User: The target is a transposase IS110-like N-terminal domain-containing protein from Gammaproteobacteria: MNKCKTLGIDLAKNSFYLFVLNQQGKPIGKKKLSRSQLLRYLAQQERCIVAMEACASAHYWGREISLLGHDVELLPPQHVKGYLRGQKNDYNDAQAIAEAK

The starting binder is a nanobody: QLQLVESGGGLVQAGGSMRLSCAASGSVRGYAMGWHRQAPGKQRELVAAIITDLLIYDDSVKGRFTISRDNTKNTVYLQMNSLKVEDTAVYYCARKDLTGPNGWDYWGQGTQVTVSS

The two are predicted to dock like this:
């Protein structure tokens, strides 16, 4: 419990897609949430690393998520590109973000 | 040991209002404070939370419930308006330490809210 989960979040137009890695970096889940569901979900979670691809909206969400006590990491797009596997879609993007840390 | 004591619950008719209070034996400043509820046969769920100035509400209560706190009295409130039968549950006050790795780590014993039609 001292080392935490990692959540990669893809900030899609209408929804947020989460890919969850456990403390050992193994995939343990994925989830699709609306804007109002995201903060409520994260407020119920133990402290995690929350990774997003850097962009204007990621800076807004990063501040809000940090207020909940999570460790926010904004990743340069170039780092995320190196982890993409197969066709681009919202869950594959969220997975790449989580794996890039 | 931190103690959280809820009060203000009871029976109310649908459409009515009720205010819950959570008295803490220690500081609520610098922590996340929240109200959770558990209906019979359901899992406990976050209803509202206050973190500094950030307010979080479940979609089903948004616009009807208001969380607030008084740091000088170490008390957290939940104002519940336009109550519906589906709001019937035991309501728990909880505290989360934002600097630690743990989730909600202190809980009150709960107060029953029953909304009759």
């Amino acid at each position: 419990m001292n080392k935490c989960k990692t959540l990669g979040i893809d900030l899609a137009k209408n929804s947020f897609y989460l890919f969850v890695l456990n403390q050992q970096g193994k995939p343990i889940g994925k989830k699709k949430l609306s804007r109002s569901q995201l903060l409520r979900y994260l407020a119920q979670q133990e402290r995690c690393i929350v990774a997003m691809e850097a962009c204007a909206s990621a800076h807004y969400w990063g501040r809000e998520i940090s207020l909940l006590g999570h460790d926010v990491e904004l990743l340069p797009p170039q780092h995320v590109k190196g982890y993409l596997r197969g066709q681009k879609n919202d869950y594959n993007d969220a997975q790449a973000i989580a794996e890039a840390k | 040991q931190l103690q959280l004591v809820e009060s203000g619950g009871g029976l109310v008719q649908a459409g009515g209002s009720m205010r819950l209070s959570c008295a803490a034996s220690g500081s609520v400043r610098g922590y996340a404070m929240g109200w959770h509820r558990q209906a019979p046969g359901k899992q406990r769920e976050l209803v509202a939370a206050i973190i500094t100035d950030l307010l979080i509400y479940d979609d089903s209560v948004k616009g009807r419930f208001t969380i607030s706190r008084d740091n000088t009295k170490n008390t957290v409130y939940l104002q519940m308006n336009s109550l519906k039968v589906e709001d019937t549950a035991v309501y728990y006050c909880a505290r989360k330490d934002l600097t630690g790795p743990n989730g909600w780590d202190y809980w009150g014993q709960g107060t029953q809210v029953t909304v009759s039609s």

Where do they meet?

Expert: Mainly at two helical stretches of the target, around Ser36 to Gln44 and Glu64 to Leu68, and the loop carrying Glu46 and Arg47. The binder's CDR2 covers the target's Leu39 and Leu68, CDR3 follows the loop, and the binder's Glu45 and Asp58 form salt bridges with target Arg40. Numbering is sequential along each chain, without an antibody scheme. The structures, and every verdict on whether binding rises, falls or holds, are computed rather than measured.

User: What happens with p.Leu54Gln in CDR2 and p.Gly100Glu in CDR3?

Expert: The pair comes out behind the parent, meaning the best design so far, in the prediction. Leu54 only grazes the target's Glu64 and Leu68, as Gly100 does its Arg47. The variant cannot be placed reliably, and neither mutation can be singled out.

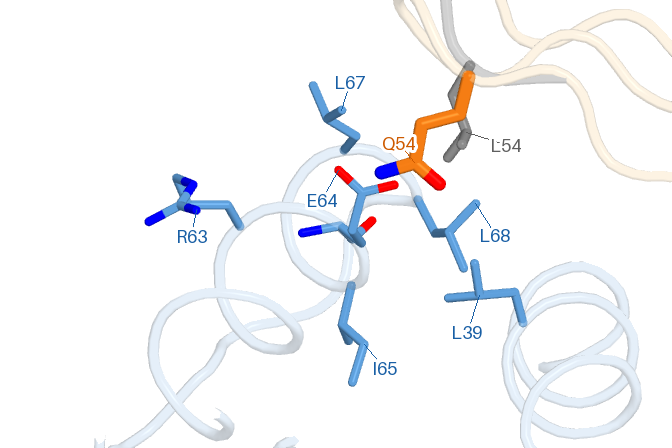
The p.Leu54Gln mutation is overlaid on the parent's pose, old side chain gray and new orange, with target residues including Leu39, Glu64 and Leu68 in blue. In every panel, a dashed line is a polar contact in that particular model; some don't hold up in repeat predictions, and the text doesn't count them.

User: What about p.Ile51Val in CDR2 with p.Pro101Asp in CDR3?

Expert: Together they are predicted to be tolerated, though neither is kept. Ile51 rests on target Leu68, whereas valine meets Leu67. Pro101's backbone hydrogen bond with target Arg47 gives way to a salt bridge from aspartate, and the binder's Leu54 picks up target Leu39. These exchanges may roughly cancel.

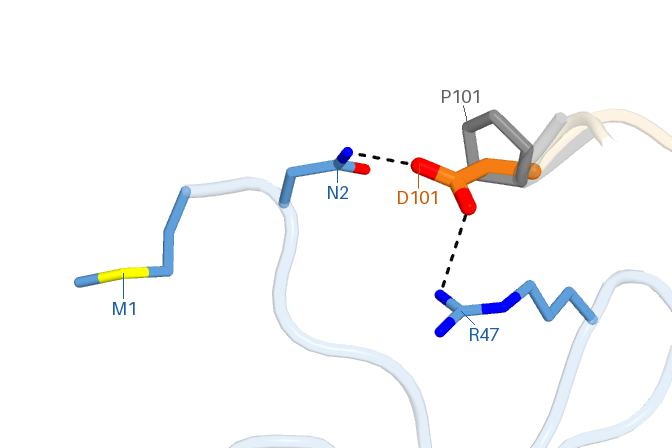
The p.Pro101Asp mutation appears with target Met1, Asn2 and Arg47.

User: And p.Ile51Trp?

Expert: That is a large predicted loss. Isoleucine sits against target Leu68, while tryptophan yields no dependable pose. Its double ring is probably too bulky for the space.

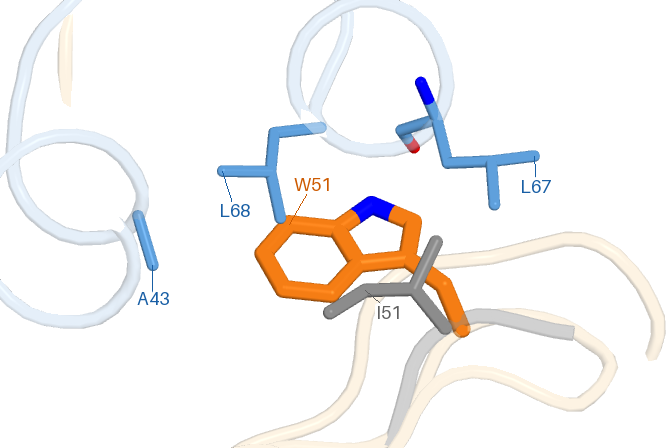
Here p.Ile51Trp is laid onto the parent's pose beside target Ala43, Leu67 and Leu68.

User: How does p.Ile56Glu fare, also in CDR2?

Expert: It is predicted to impair binding severely. Ile56 lies against the target's Leu39 and Arg40, and the variant's placement is uncertain. Although an acid near arginine looks attractive, the position probably needs a nonpolar side chain to cover the leucine.

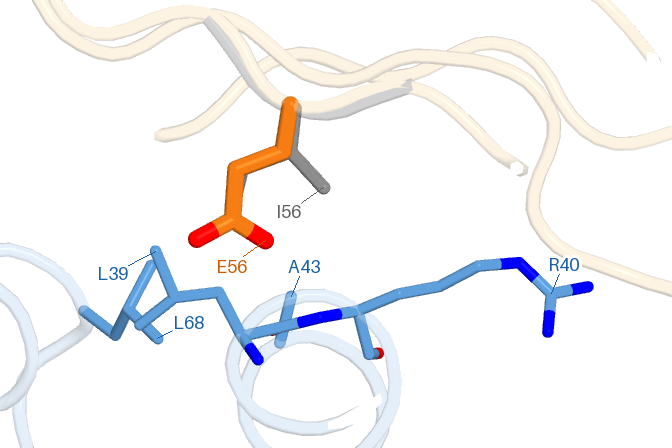
Target Leu39, Arg40, Ala43 and Leu68 accompany p.Ile56Glu, overlaid on the parent's pose.

User: What does p.Pro101Asp do alone?

Expert: It is disfavored by the calculation. The parent has the backbone hydrogen bond to target Arg47, but this variant gives no trustworthy contacts to compare. Proline's rigidity may help shape the loop, and p.Ile51Val may compensate for its loss in the paired trial.

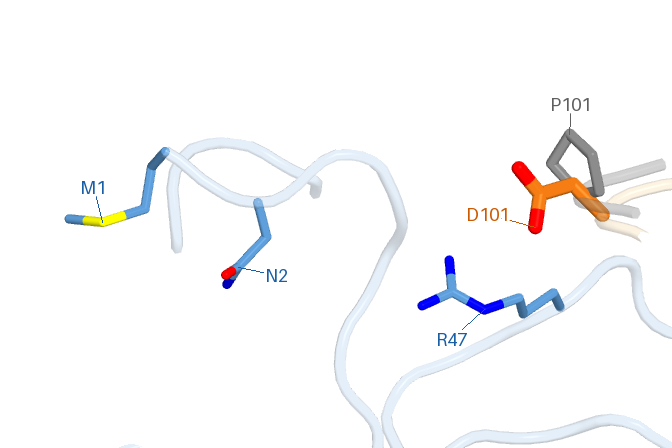
This close-up shows p.Pro101Asp and the target's Met1, Asn2 and Arg47.

User: What about p.Trp104Met in CDR3?

Expert: It comes out far behind in the prediction. Trp104 donates a hydrogen bond to the backbone of target Ala43. The variant has no credible pose, plausibly because methionine lacks both that donor and the broad ring.

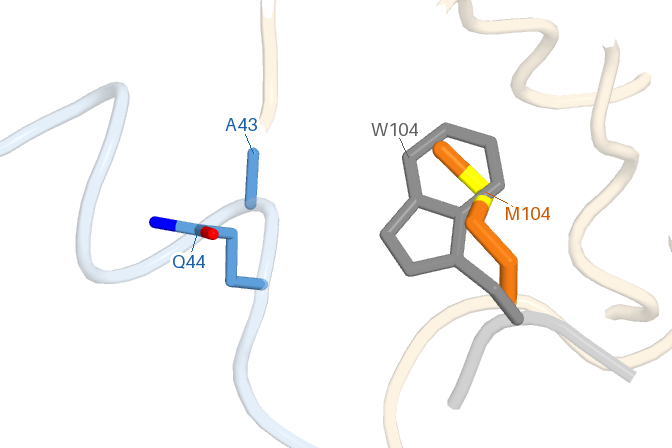
On the parent's pose, p.Trp104Met is drawn with target Ala43 and Gln44.

User: And p.Tyr57Thr in CDR2 together with p.Pro101Thr?

Expert: The result is a predicted loss. Tyr57 just brushes target Arg40, and Pro101 bonds to the backbone of target Arg47. The new contacts cannot be established. Losing proline may again matter, but this trial does not separate the two mutations.

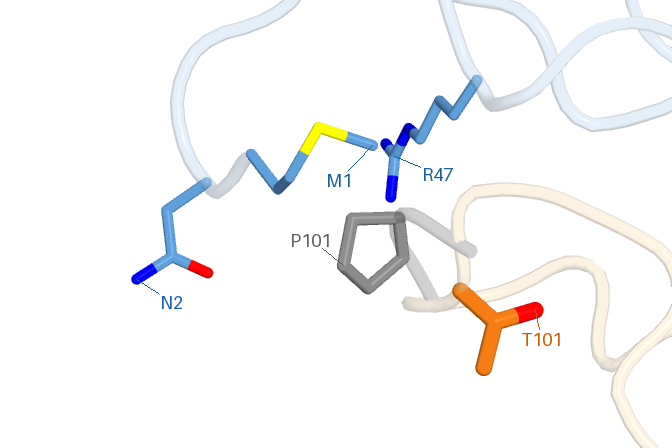
An overlay on the parent's pose shows p.Pro101Thr with target Met1, Asn2 and Arg47.

User: How does p.Thr52Lys in CDR2 compare?

Expert: It is predicted to improve binding, and the variant becomes the parent. Neither threonine nor lysine holds a consistent target contact here, but the binder's Leu54 now settles against target Leu39. The benefit may therefore be indirect, through the way CDR2 sits.

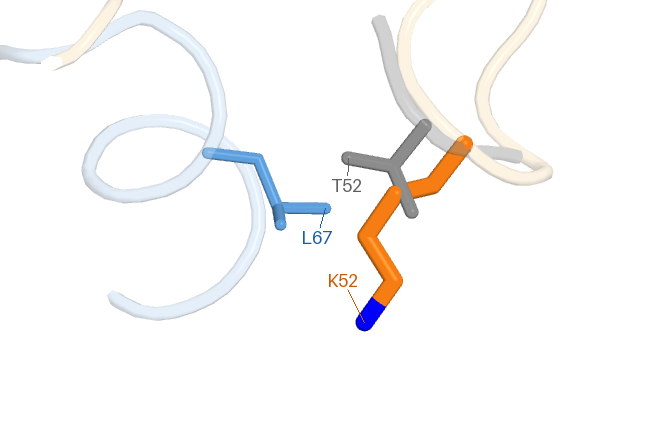
The p.Thr52Lys mutation is shown with target Leu67.

User: On that parent, what do p.Asp58Gln in CDR2 and p.Trp104Tyr do?

Expert: They are predicted to be highly damaging. Asp58 lies against target Arg40 and pairs with its charge, while Trp104 bonds to the backbone of target Ala43. No reliable pose emerges. Glutamine lacks the charge and tyrosine places its donor differently, so either or both could be responsible.

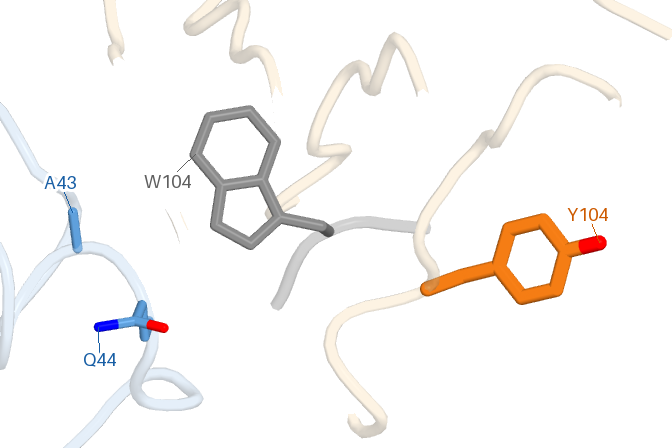
Target Ala43 and Gln44 are drawn with p.Trp104Tyr, superimposed on the parent's pose.

User: What about p.Tyr57Asp?

Expert: The calculation disfavors it. Tyrosine makes only glancing contact with target Arg40, and aspartate is similarly marginal against the target's Ser36 and Arg40. These contacts do not explain the loss.

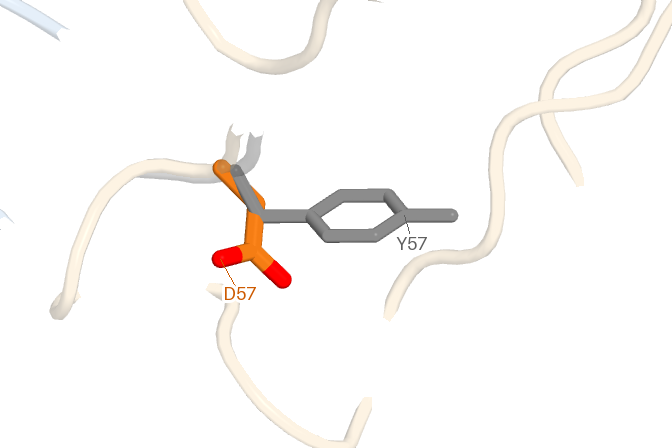
The p.Tyr57Asp mutation is shown with no target residue near enough to draw.

User: And p.Leu98Tyr with p.Gly100Glu, both in CDR3?

Expert: This pair brings a large predicted loss. Leu98 nestles against target Leu68 and Gly100 skims target Arg47, but the variant's position is unresolved. Tyrosine may crowd the leucine patch, or glutamate may suit the loop poorly. Both trials with p.Gly100Glu fall behind, though neither isolates it.

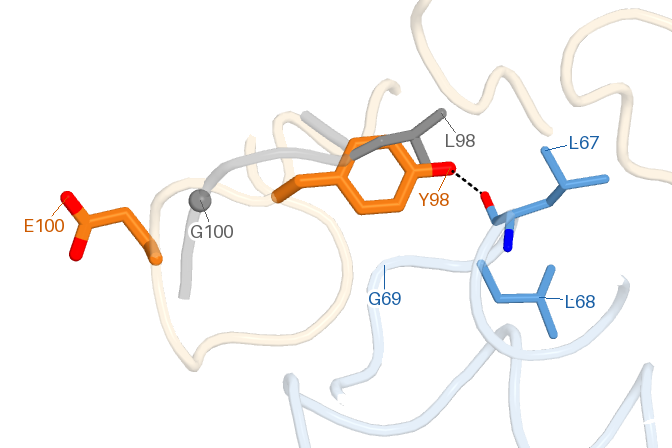
Both p.Leu98Tyr and p.Gly100Glu appear with target Leu67, Leu68 and Gly69.

User: What comes of p.Ile56Asp with p.Gly103Asn in CDR3?

Expert: They are strongly disfavored by the calculation. Ile56 covers the target's Leu39 and Arg40, while Gly103 hardly reaches its Glu46. The variant cannot be positioned with confidence. The resemblance to p.Ile56Glu suggests that the acid is a problem, although asparagine could contribute.

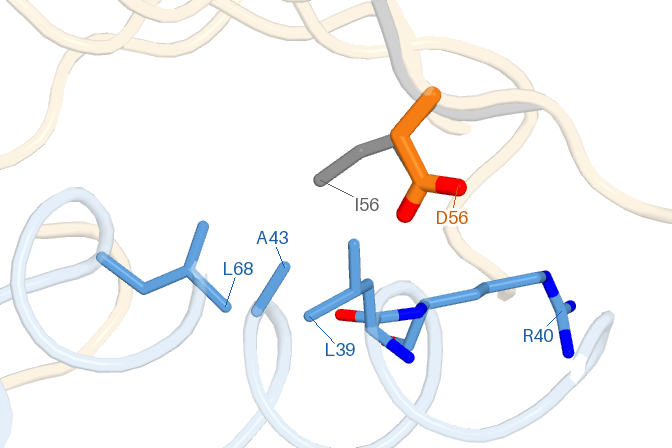
Laid onto the parent's pose, p.Ile56Asp is seen with target Leu39, Arg40, Ala43 and Leu68.

User: What about p.Gly103Thr?

Expert: It comes out ahead in the prediction and joins Lys52 in the parent. Threonine presses against target Glu46, which glycine scarcely meets. Elsewhere, the binder's Ile56 adds contact with target Leu68, and target Arg47 gains a hydrogen bond from the binder's Gly100 backbone and packing from its Asn102. A side chain here may both fill a gap and steady CDR3.

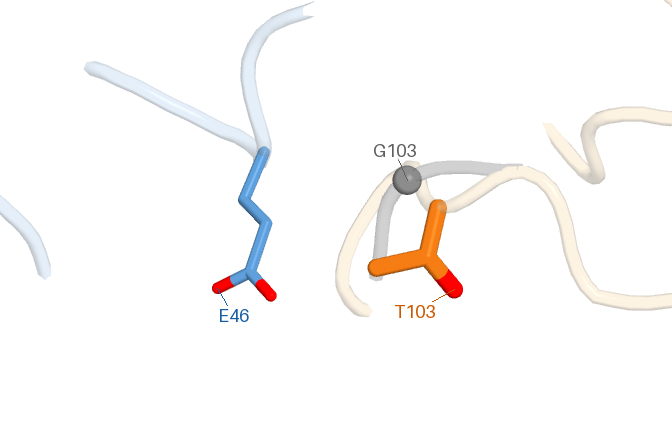
The p.Gly103Thr mutation is pictured with target Glu46.

User: How does p.Leu98Ile fare?

Expert: It is predicted to be neutral, so leucine stays. Leu98 leans on the target's Leu68 and Gly69, whereas Ile98 uses its backbone to hydrogen bond with target Arg47. One interaction seems to make up for the other.

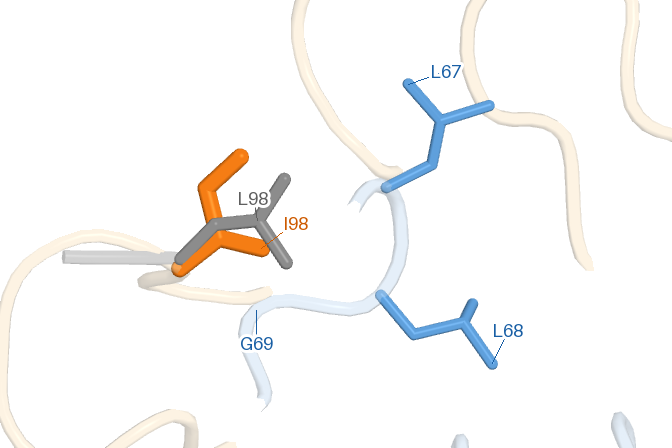
Target Leu67, Leu68 and Gly69 are shown alongside p.Leu98Ile.

User: And p.Ala32Leu in CDR1 with p.Gly100Tyr?

Expert: The combination is a predicted gain, and both mutations enter the parent. Ala32 has no lasting contact, but leucine reaches the target's Ala43 and Leu68. Tyr100 lies against target Arg47, replacing glycine's backbone hydrogen bond. The binder's Lys52 also gains target Leu67, while its Ile51 loses target Leu68. Covering more nonpolar surface probably helps, though the credit cannot be divided.

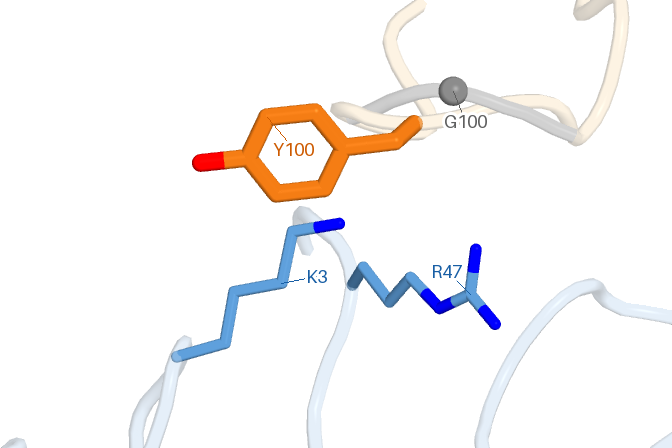
The p.Gly100Tyr mutation appears with target Lys3 and Arg47.

User: What does p.Thr103Arg do?

Expert: It comes out about level in the prediction, and threonine is retained. Both side chains rest against target Glu46, and arginine adds a salt bridge. The cost of stripping water from the charges and restraining a long side chain may offset that attraction.

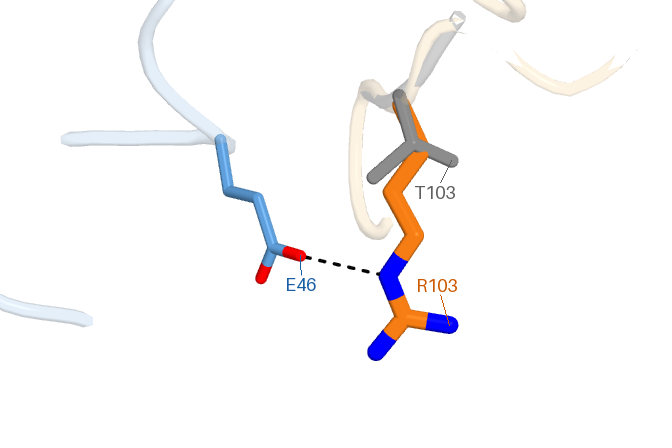
This view shows p.Thr103Arg with target Glu46.

User: Which design is best overall?

Expert: The one carrying p.Ala32Leu, p.Thr52Lys, p.Gly100Tyr and p.Gly103Thr, which comes out far ahead of the start in the prediction and has a confidently modelled interface: QLQLVESGGGLVQAGGSMRLSCAASGSVRGYLMGWHRQAPGKQRELVAAIIKDLLIYDDSVKGRFTISRDNTKNTVYLQMNSLKVEDTAVYYCARKDLTYPNTWDYWGQGTQVTVSS

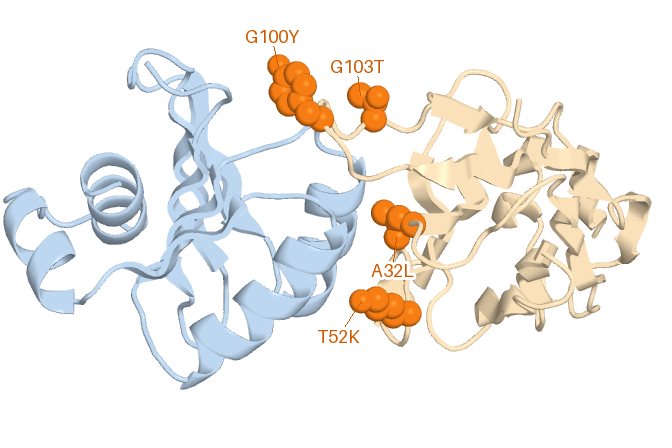
The whole final complex has the target in pale blue and the binder in pale orange, with side chains that differ from the start as orange spheres.

User: What does this target want from a binder?

Expert: The predictions favor medium-sized nonpolar side chains over the target's Leu39, Ala43, Leu67 and Leu68, supplied by the binder's Leu32, Ile51, Leu54, Ile56 and Leu98, with Lys52 alongside. The favored design meets target Arg40 with two acids, Glu45 and Asp58, and the backbone of Leu46, while its Asp59 bonds to target Ser36. The binder's Lys96 and Trp104 donate hydrogen bonds to the target backbone around Ala43.

Along the target's Glu46 and Arg47, the calculations favor a close-fitting CDR3 with Tyr100, Pro101, Asn102 and either threonine or arginine at 103. They argue against an acid at binder position 56, tryptophan at 51, aspartate at 57 and methionine at 104, and suggest caution in replacing Pro101. Charge added near an opposite charge brings no predicted gain by itself, whereas every favored variant adds packing.